# Nanobody edits against a C1q domain-containing protein

The target was a C1q domain-containing protein from Bacillota, possibly a single domain of it.

Target sequence: MFSAYSTPPASGSNNNPLEFDQNAESVGTGITHTAGSSDFTVTAPGLYTAAFHTNAAPASGVNFPLTVTLLLQQNGTAVPGAAAQHTFHTSADNATLSFSFPLQISSTPSVLRVMAQGGNFLYSAASFSLYKIG

Starting nanobody: QVQLQESGGGLVQAGGSLRLSCAASAANFSSYDMGWYRQAPGKERAAAAAADSEGTLYAADSVKGRFTISRDNAKNTVYLQMNSLKPEDTAVYYCAAWRWINGLRMYWGQGTQVTVSS

Computed backbone of the complex, before any changes:
């Protein structure tokens, strides 16, 4: 099991992964992450559950409507079903985006990250947790 | 409603120091997270340092050990002490306040220019 989170609001943008500046809980040795980075490296094959949430807001100066998608990638490839999306209509809109999804990891090392797509936004209190369940 | 006004920016030689101040006009200033963001030309605005309402501090890796954030809730003011300045610290520095009530609410100052010459 491994968890990490972000603290001050950070800029997100199209085709850039989210970063997690704080490492929180760690049990076992099969999952590693460097604080401040985007990548979670899995070295033990198995069935995992990934859980993600964040708060998000539009960046300054964006055009509306603005659609932001946050999705789990494994080795640069989107994991089908592990995604969240919101469309902002005004600068006052805020959203919580989350997903939880089981993931079979057969080939290791495997690199997981939360990728952003769409336009410019702010994210804060982003949290990523990874549990080995089998 | 929060209004923020930065001061203390300017031109300084590499290796020098500056102290930025941010005066806040806010009811319940102590309930806000506060921070300093910076934006260099052609770059995105990014957090340099932050202090949450409970006193937890954050500093970006590029400024750790050189920049110190502090806040004075009695004066509604947040400070950024910048030591050992480098040319790559040249940016517009923005004071920011935010809190988590029904989502993220961000407030920004107008910015103050810091220029570090070699």
């Amino acid at each position: 099991m491994f968890s990490a989170y972000s603290t001050p609001p950070a800029s997100g943008s199209n085709n850039n992964p989210l970063e997690f500046d704080q490492n929180a809980e760690s049990v076992g040795t099969g999952i590693t992450h460097t604080a401040g980075s985007s990548d979670f490296t899995v070295t033990a094959p198995g069935l995992y559950t990934a859980a993600f949430h964040t708060n998000a807001a539009p960046a300054s100066g964006v055009n509306f409507p603005l659609t932001v998608t946050l999705l789990l990638q494994q080795n640069g490839t989107a994991v089908p079903g592990a995604a969240a999306q919101h469309t902002f209509h005004t600068s006052a809109d805020n959203a919580t985006l989350s997903f939880s999804f089981p993931l079979q990891i057969s080939s290791t090392p495997s690199v997981l990250r939360v990728m952003a797509q769409g336009g410019n936004f702010l994210y804060s209190a982003a949290s990523f947790s990874l549990y080995k369940i089998g | 409603q929060v209004q923020l006004q930065e001061s203390g920016g300017g031109l300084v030689q590499a290796g020098g120091s500056l102290r930025l101040s941010c005066a806040a006009s806010a009811a319940n200033f102590s309930s806000y997270d506060m921070g300093w963001y910076r934006q260099a030309p052609g770059k995105e605005r990014a957090a340099a340092a932050a202090a949450d309402s409970e006193g937890t501090l954050y500093a970006a890796d590029s400024v750790k050990g050189r920049f110190t954030i502090s806040r004075d809730n009695a004066k509604n003011t947040v400070y950024l002490q910048m030591n050992s300045l480098k040319p790559e610290d040249t940016a517009v520095y923005y004071c920011a306040a935010w809190r988590w009530i029904n989502g993220l609410r961000m407030y920004w100052g107008q910015g103050t220019q810091v220029t570090v010459s070699s």

The site combined a loop segment (T7, P8, P9), loop residues A92 and N94, and strand residues including D21, Q22, N55 to A57 and L122 to A125. Numbering is sequential along each chain, without an antibody scheme. All structures and effects on binding were computed, and should be read as plausible estimates rather than measurements.

Initially, the binder's framework residues Y37 and A47, CDR2 residue Y58 and CDR3 residues W98, L104 and M106 surrounded target P8 and P9, while its W100 reached N55 and S124. Each candidate was compared with the baseline, the best design up to that point.

## 1. Positions 50, 104 and 106

A to D at position 50 (CDR2), L to W at 104 and M to R at 106 (both CDR3) were predicted to weaken binding. Binder A50 had grazed target P8, while L104 and M106 lay against P9. The candidate could not be placed reliably. Two charges and a bulky ring may have suited these nonpolar prolines poorly.

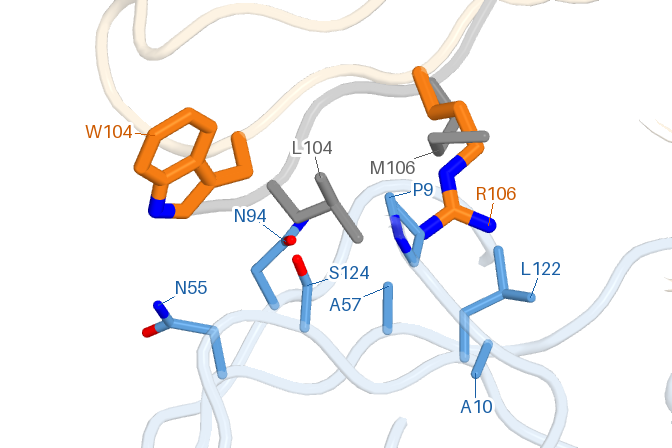
L to W at 104 and M to R at 106 on the earlier pose, with old side chains gray, new ones orange and target residues, including P9 and L122, blue. In every panel, a dashed line is a polar contact in that particular model; the discussion ignores those that don't recur across predictions.

## 2. Positions 55 and 104

The calculation disfavored G to T at position 55 (CDR2) with L to I at 104. Binder G55 had no lasting contact, whereas L104 touched target P9 and hydrogen-bonded to N94 through its backbone. No dependable pose emerged. Both replacements branch close to the backbone, which might have constrained either loop.

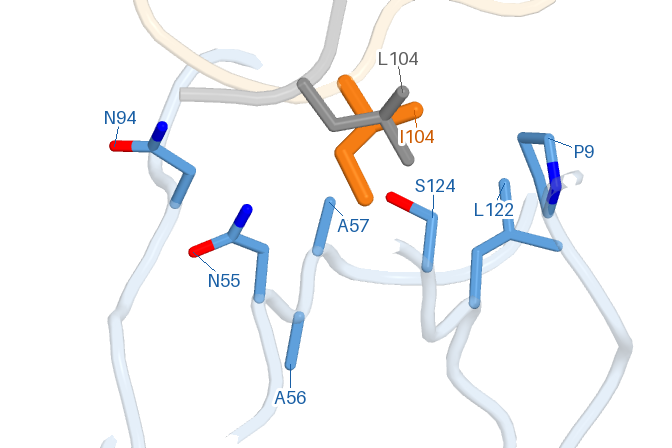
L to I at 104, with target P9, N55, N94 and L122.

## 3. Positions 50 and 58

A to V at position 50 and Y to F at 58 were predicted to be neutral. Valine met target P8 more fully than alanine, and the ring at 58 kept P8 while exchanging D21 for T7. Binder A59 gained a backbone hydrogen bond to target Q22. The tyrosine hydroxyl thus appeared dispensable here, but the baseline was retained.

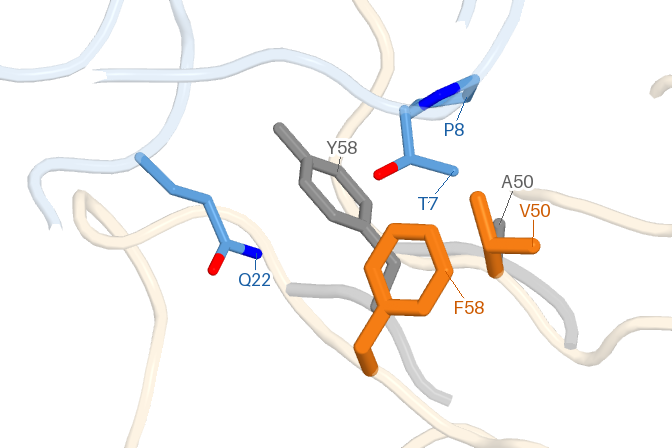
Y to F at 58 and A to V at 50 beside target T7, P8 and Q22, with the old binder on the new pose.

## 4. Positions 58 and 104

Predicted binding was weaker with Y to I at position 58 and L to D at 104, and the pose was uncertain. Binder Y58 had rested against target P8 and D21, and L104 against P9. Losing the flat ring or bringing a carboxylate near proline could each have been responsible.

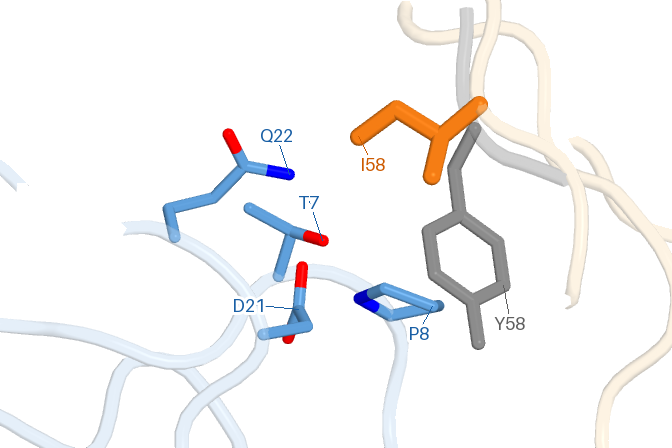
Y to I at 58 on the earlier pose, with target T7, P8, D21 and Q22.

## 5. Positions 52 and 101

With D to P at position 52 (CDR2) and I to T at 101 (CDR3), the modelled interface improved, and both edits entered the baseline. Neither position held a steady contact before or after, but the pose moved. Binder Y58 now hydrogen-bonded to target D21 and touched Q22, A59 bonded to Q22 through its backbone, and Y37 lost its packing against P9. The effect was presumably indirect, perhaps through proline stiffening CDR2.

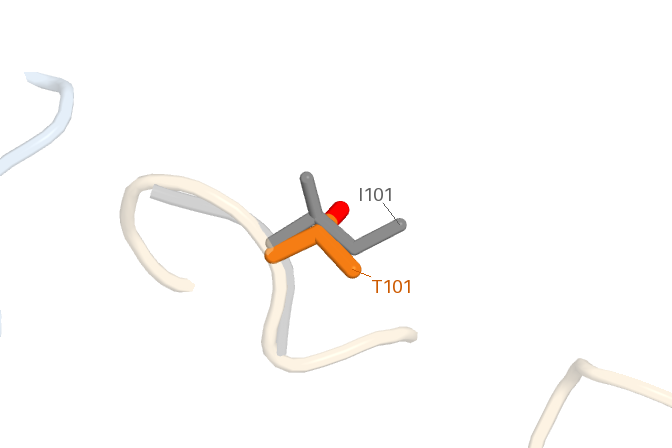
I to T at 101, with the old binder on the new pose and no target residue close enough to draw.

## 6. Positions 34, 57 and 99

M to L at position 34 (CDR1), L to I at 57 (CDR2) and R to S at 99 (CDR3) left predicted binding essentially unchanged. None of the old or new residues consistently touched the target, which probably explained the tolerance. The edits were not kept.

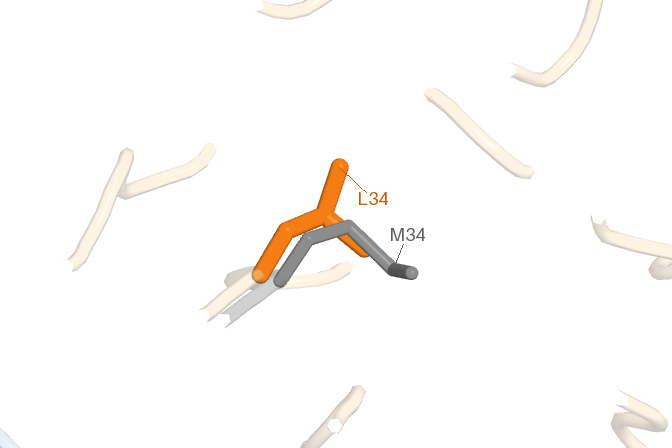
M to L at 34, with no target residue near enough to show.

## 7. Positions 31 and 100

S to D at position 31 (CDR1) with W to L at 100 was predicted to be deleterious. Position 31 stayed clear of the target. Binder W100 had covered target N55, A56, A57 and N94 and hydrogen-bonded to S124; leucine reached only A125. In the shifted pose, binder L104 gained A56, A57 and Y123, but Y58 and A59 lost their bonds to D21 and Q22. In this combination, the new packing apparently did not offset the losses.

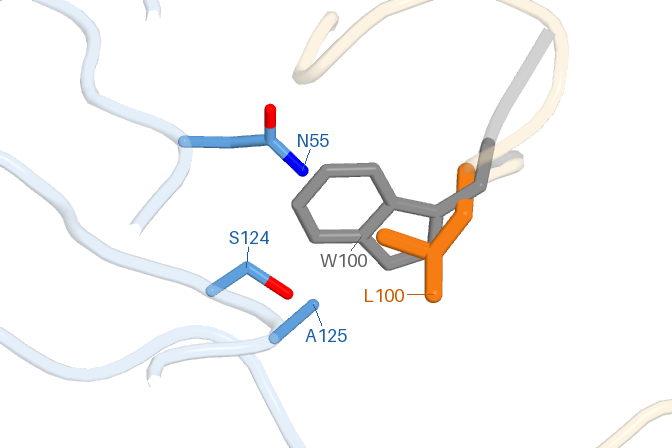
W to L at 100 near target N55, S124 and A125, with the old binder on the new pose.

## 8. Positions 50 and 103

A to T at position 50 and G to R at 103 (CDR3) were strongly disfavored by the calculation, which found no convincing pose. Binder A50 had contacted target P8, and G103 had shared a main-chain hydrogen bond with A92. Threonine may have been too polar for the proline, or the close backbone approach may have required glycine.

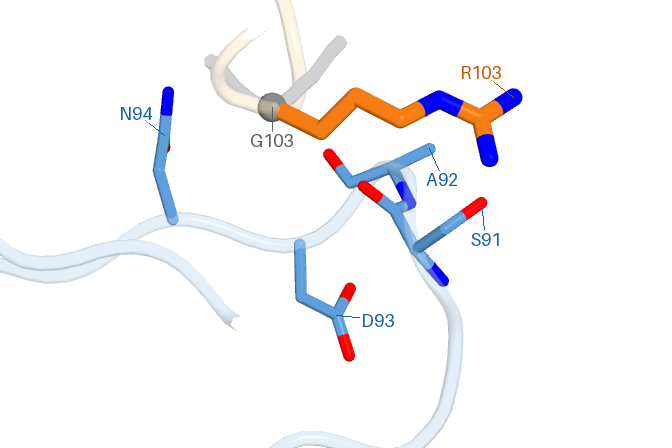
G to R at 103 on the earlier pose, beside target S91 to N94.

## 9. Positions 98 and 102

The modelled interface deteriorated sharply with W to N at position 98 and N to I at 102, both in CDR3. Binder W98 had spanned target P8 and P9, and N102 had touched A92; the new arrangement was unresolved. Aromatic rings pack well with proline, so losing the indole was a plausible, though unisolated, cause.

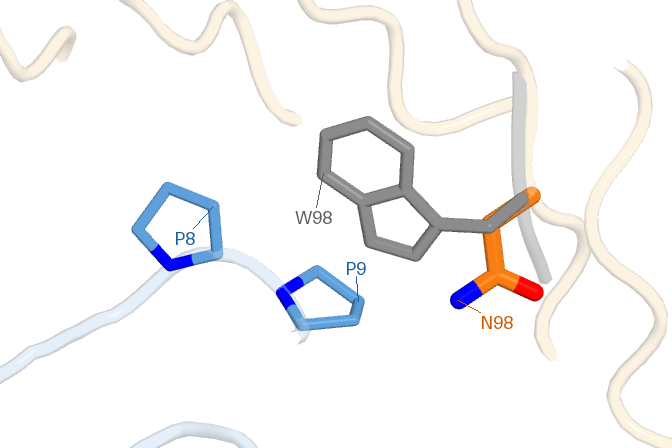
W to N at 98 on the earlier pose, with target P8 and P9.

## 10. Positions 104 and 106

L to Y at position 104 and M to I at 106 were predicted to weaken binding greatly. Both original residues had contacted target P9, with L104 also reaching L122. No trustworthy pose remained. Tyrosine may have been too large for this nonpolar space, although its effect could not be separated from isoleucine's.

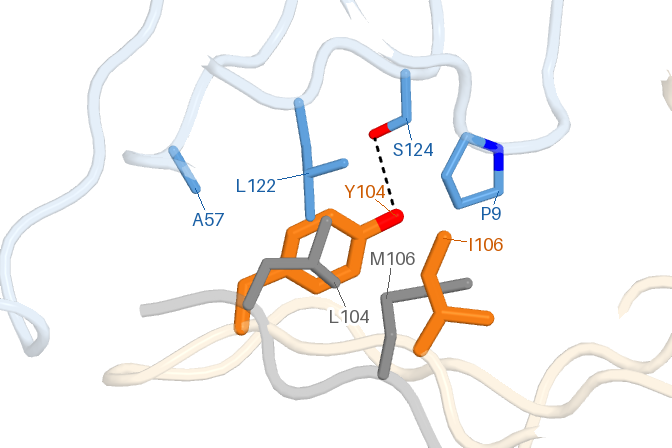
L to Y at 104 and M to I at 106, with target P9, A57, L122 and S124.

## 11. Positions 58 and 103

Predicted binding was much weaker after Y to P at position 58 and G to N at 103, and the binder's placement was doubtful. Its Y58 had touched target T7, P8 and Q22 and hydrogen-bonded to D21. Proline offered neither that reach nor a hydroxyl, while asparagine might have disturbed the backbone bond to target A92.

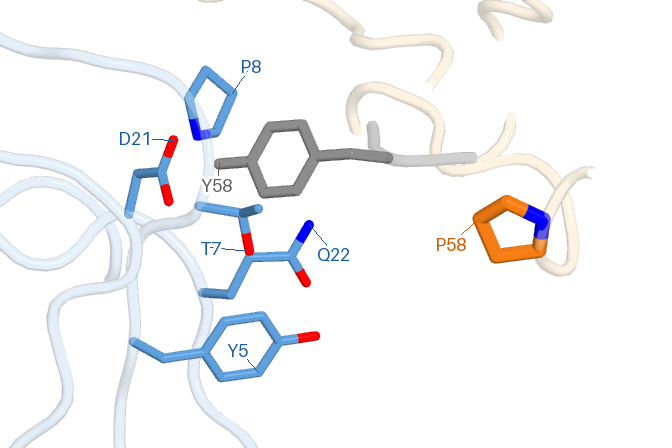
Y to P at 58 on the earlier pose, with target T7, P8, D21 and Q22.

## 12. Positions 33, 100 and 106

D to G at position 33 (CDR1), W to L at 100 and M to I at 106 were predicted to strengthen binding greatly, and all three joined the baseline. Position 33 made no steady contact either way. Binder L100 retained only target N55, while I106 added L122 to P9. The pose shifted: binder P52 met T7, L104 met N55, and the N102 backbone bonded to N94, although the bonds to D21 and Q22 disappeared.

Closer nonpolar packing may have contributed. However, L100 and I106 had each appeared in a disfavored candidate, so their value probably depended on context, and G33 was never tested alone.

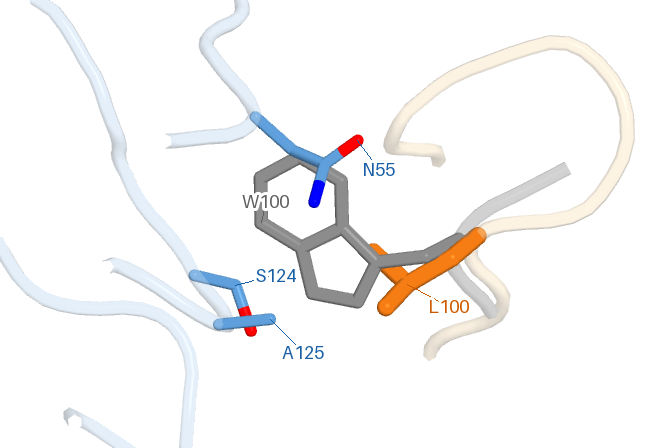
W to L at 100 with target N55, S124 and A125, the old binder overlaid on the new pose.

## 13. Positions 52, 105 and 106

P to V at position 52, R to T at 105 (CDR3) and I to L at 106 were predicted to be highly deleterious. Binder V52 still touched target T7, and L106 still touched P9 and L122, while T105 lost a marginal contact with A92. Despite small gains elsewhere, binder L100 left N55, L104 left L122, and N102 lost its bond to N94. CDR3 may have been displaced, though the edited residues' own contacts explained little.

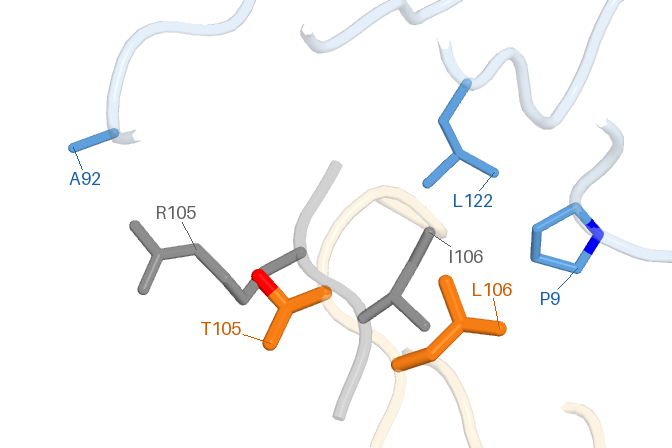
I to L at 106 and R to T at 105, with target P9, A92 and L122.

## 14. Positions 52 and 100

The calculation strongly disfavored P to F at position 52 with L to R at 100, giving no reliable pose. Binder P52 had lain against target T7, and L100 against N55. Phenylalanine may have loosened or crowded CDR2, and arginine brought a charge to an uncharged patch.

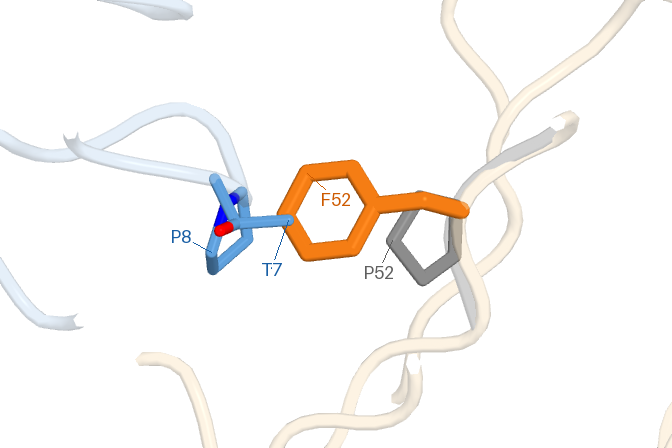
P to F at 52 on the earlier pose, beside target T7 and P8.

## 15. Positions 56, 102 and 103

With T to L at position 56 (CDR2), N to T at 102 and G to H at 103, the modelled interface deteriorated markedly and the pose became uncertain. Binder T56 had brushed target T7 and Q22. At target N94, N102 had made a backbone hydrogen bond and G103 a faint contact. Asparagine and glycine readily adopt turn conformations, so replacing them may have reshaped CDR3.

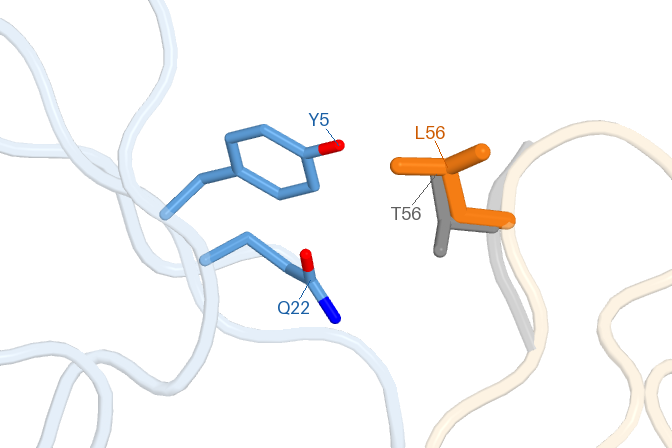
T to L at 56, with target Y5 and Q22.

## The resulting design and the target's preferences

Candidate 12 was the best overall, carrying G33, P52, L100, T101 and I106. Its predicted binding was much stronger than the starting design's, with moderate confidence in the interface.

Final nanobody: QVQLQESGGGLVQAGGSLRLSCAASAANFSSYGMGWYRQAPGKERAAAAAAPSEGTLYAADSVKGRFTISRDNAKNTVYLQMNSLKPEDTAVYYCAAWRLTNGLRIYWGQGTQVTVSS

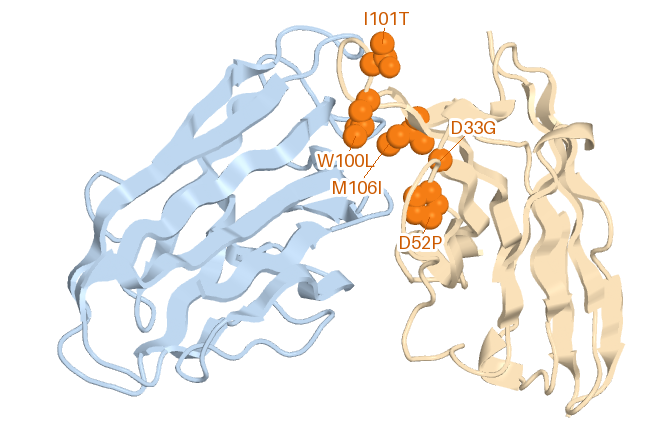
The final complex, with the target pale blue, the binder pale orange and changed side chains as orange spheres.

The predictions favored a largely nonpolar enclosure of target P8 and P9: small binder residues at 47 and 50, aromatic rings at 58 and 98, and isoleucine at 106, with Y37 hydrogen-bonding to the P9 backbone. Binder P52 met T7. On the strands, the favored combination placed L100 against N55 and L104 across N55 to A57 and L122 to S124, while N102 and G103 presumably shaped the turn beside N94.

The calculations argued against charges near the target's prolines, losing either aromatic ring, and replacing binder P52, N102, G103 or L104. Because every candidate combined edits, these preferences remained inferences about the positions acting together.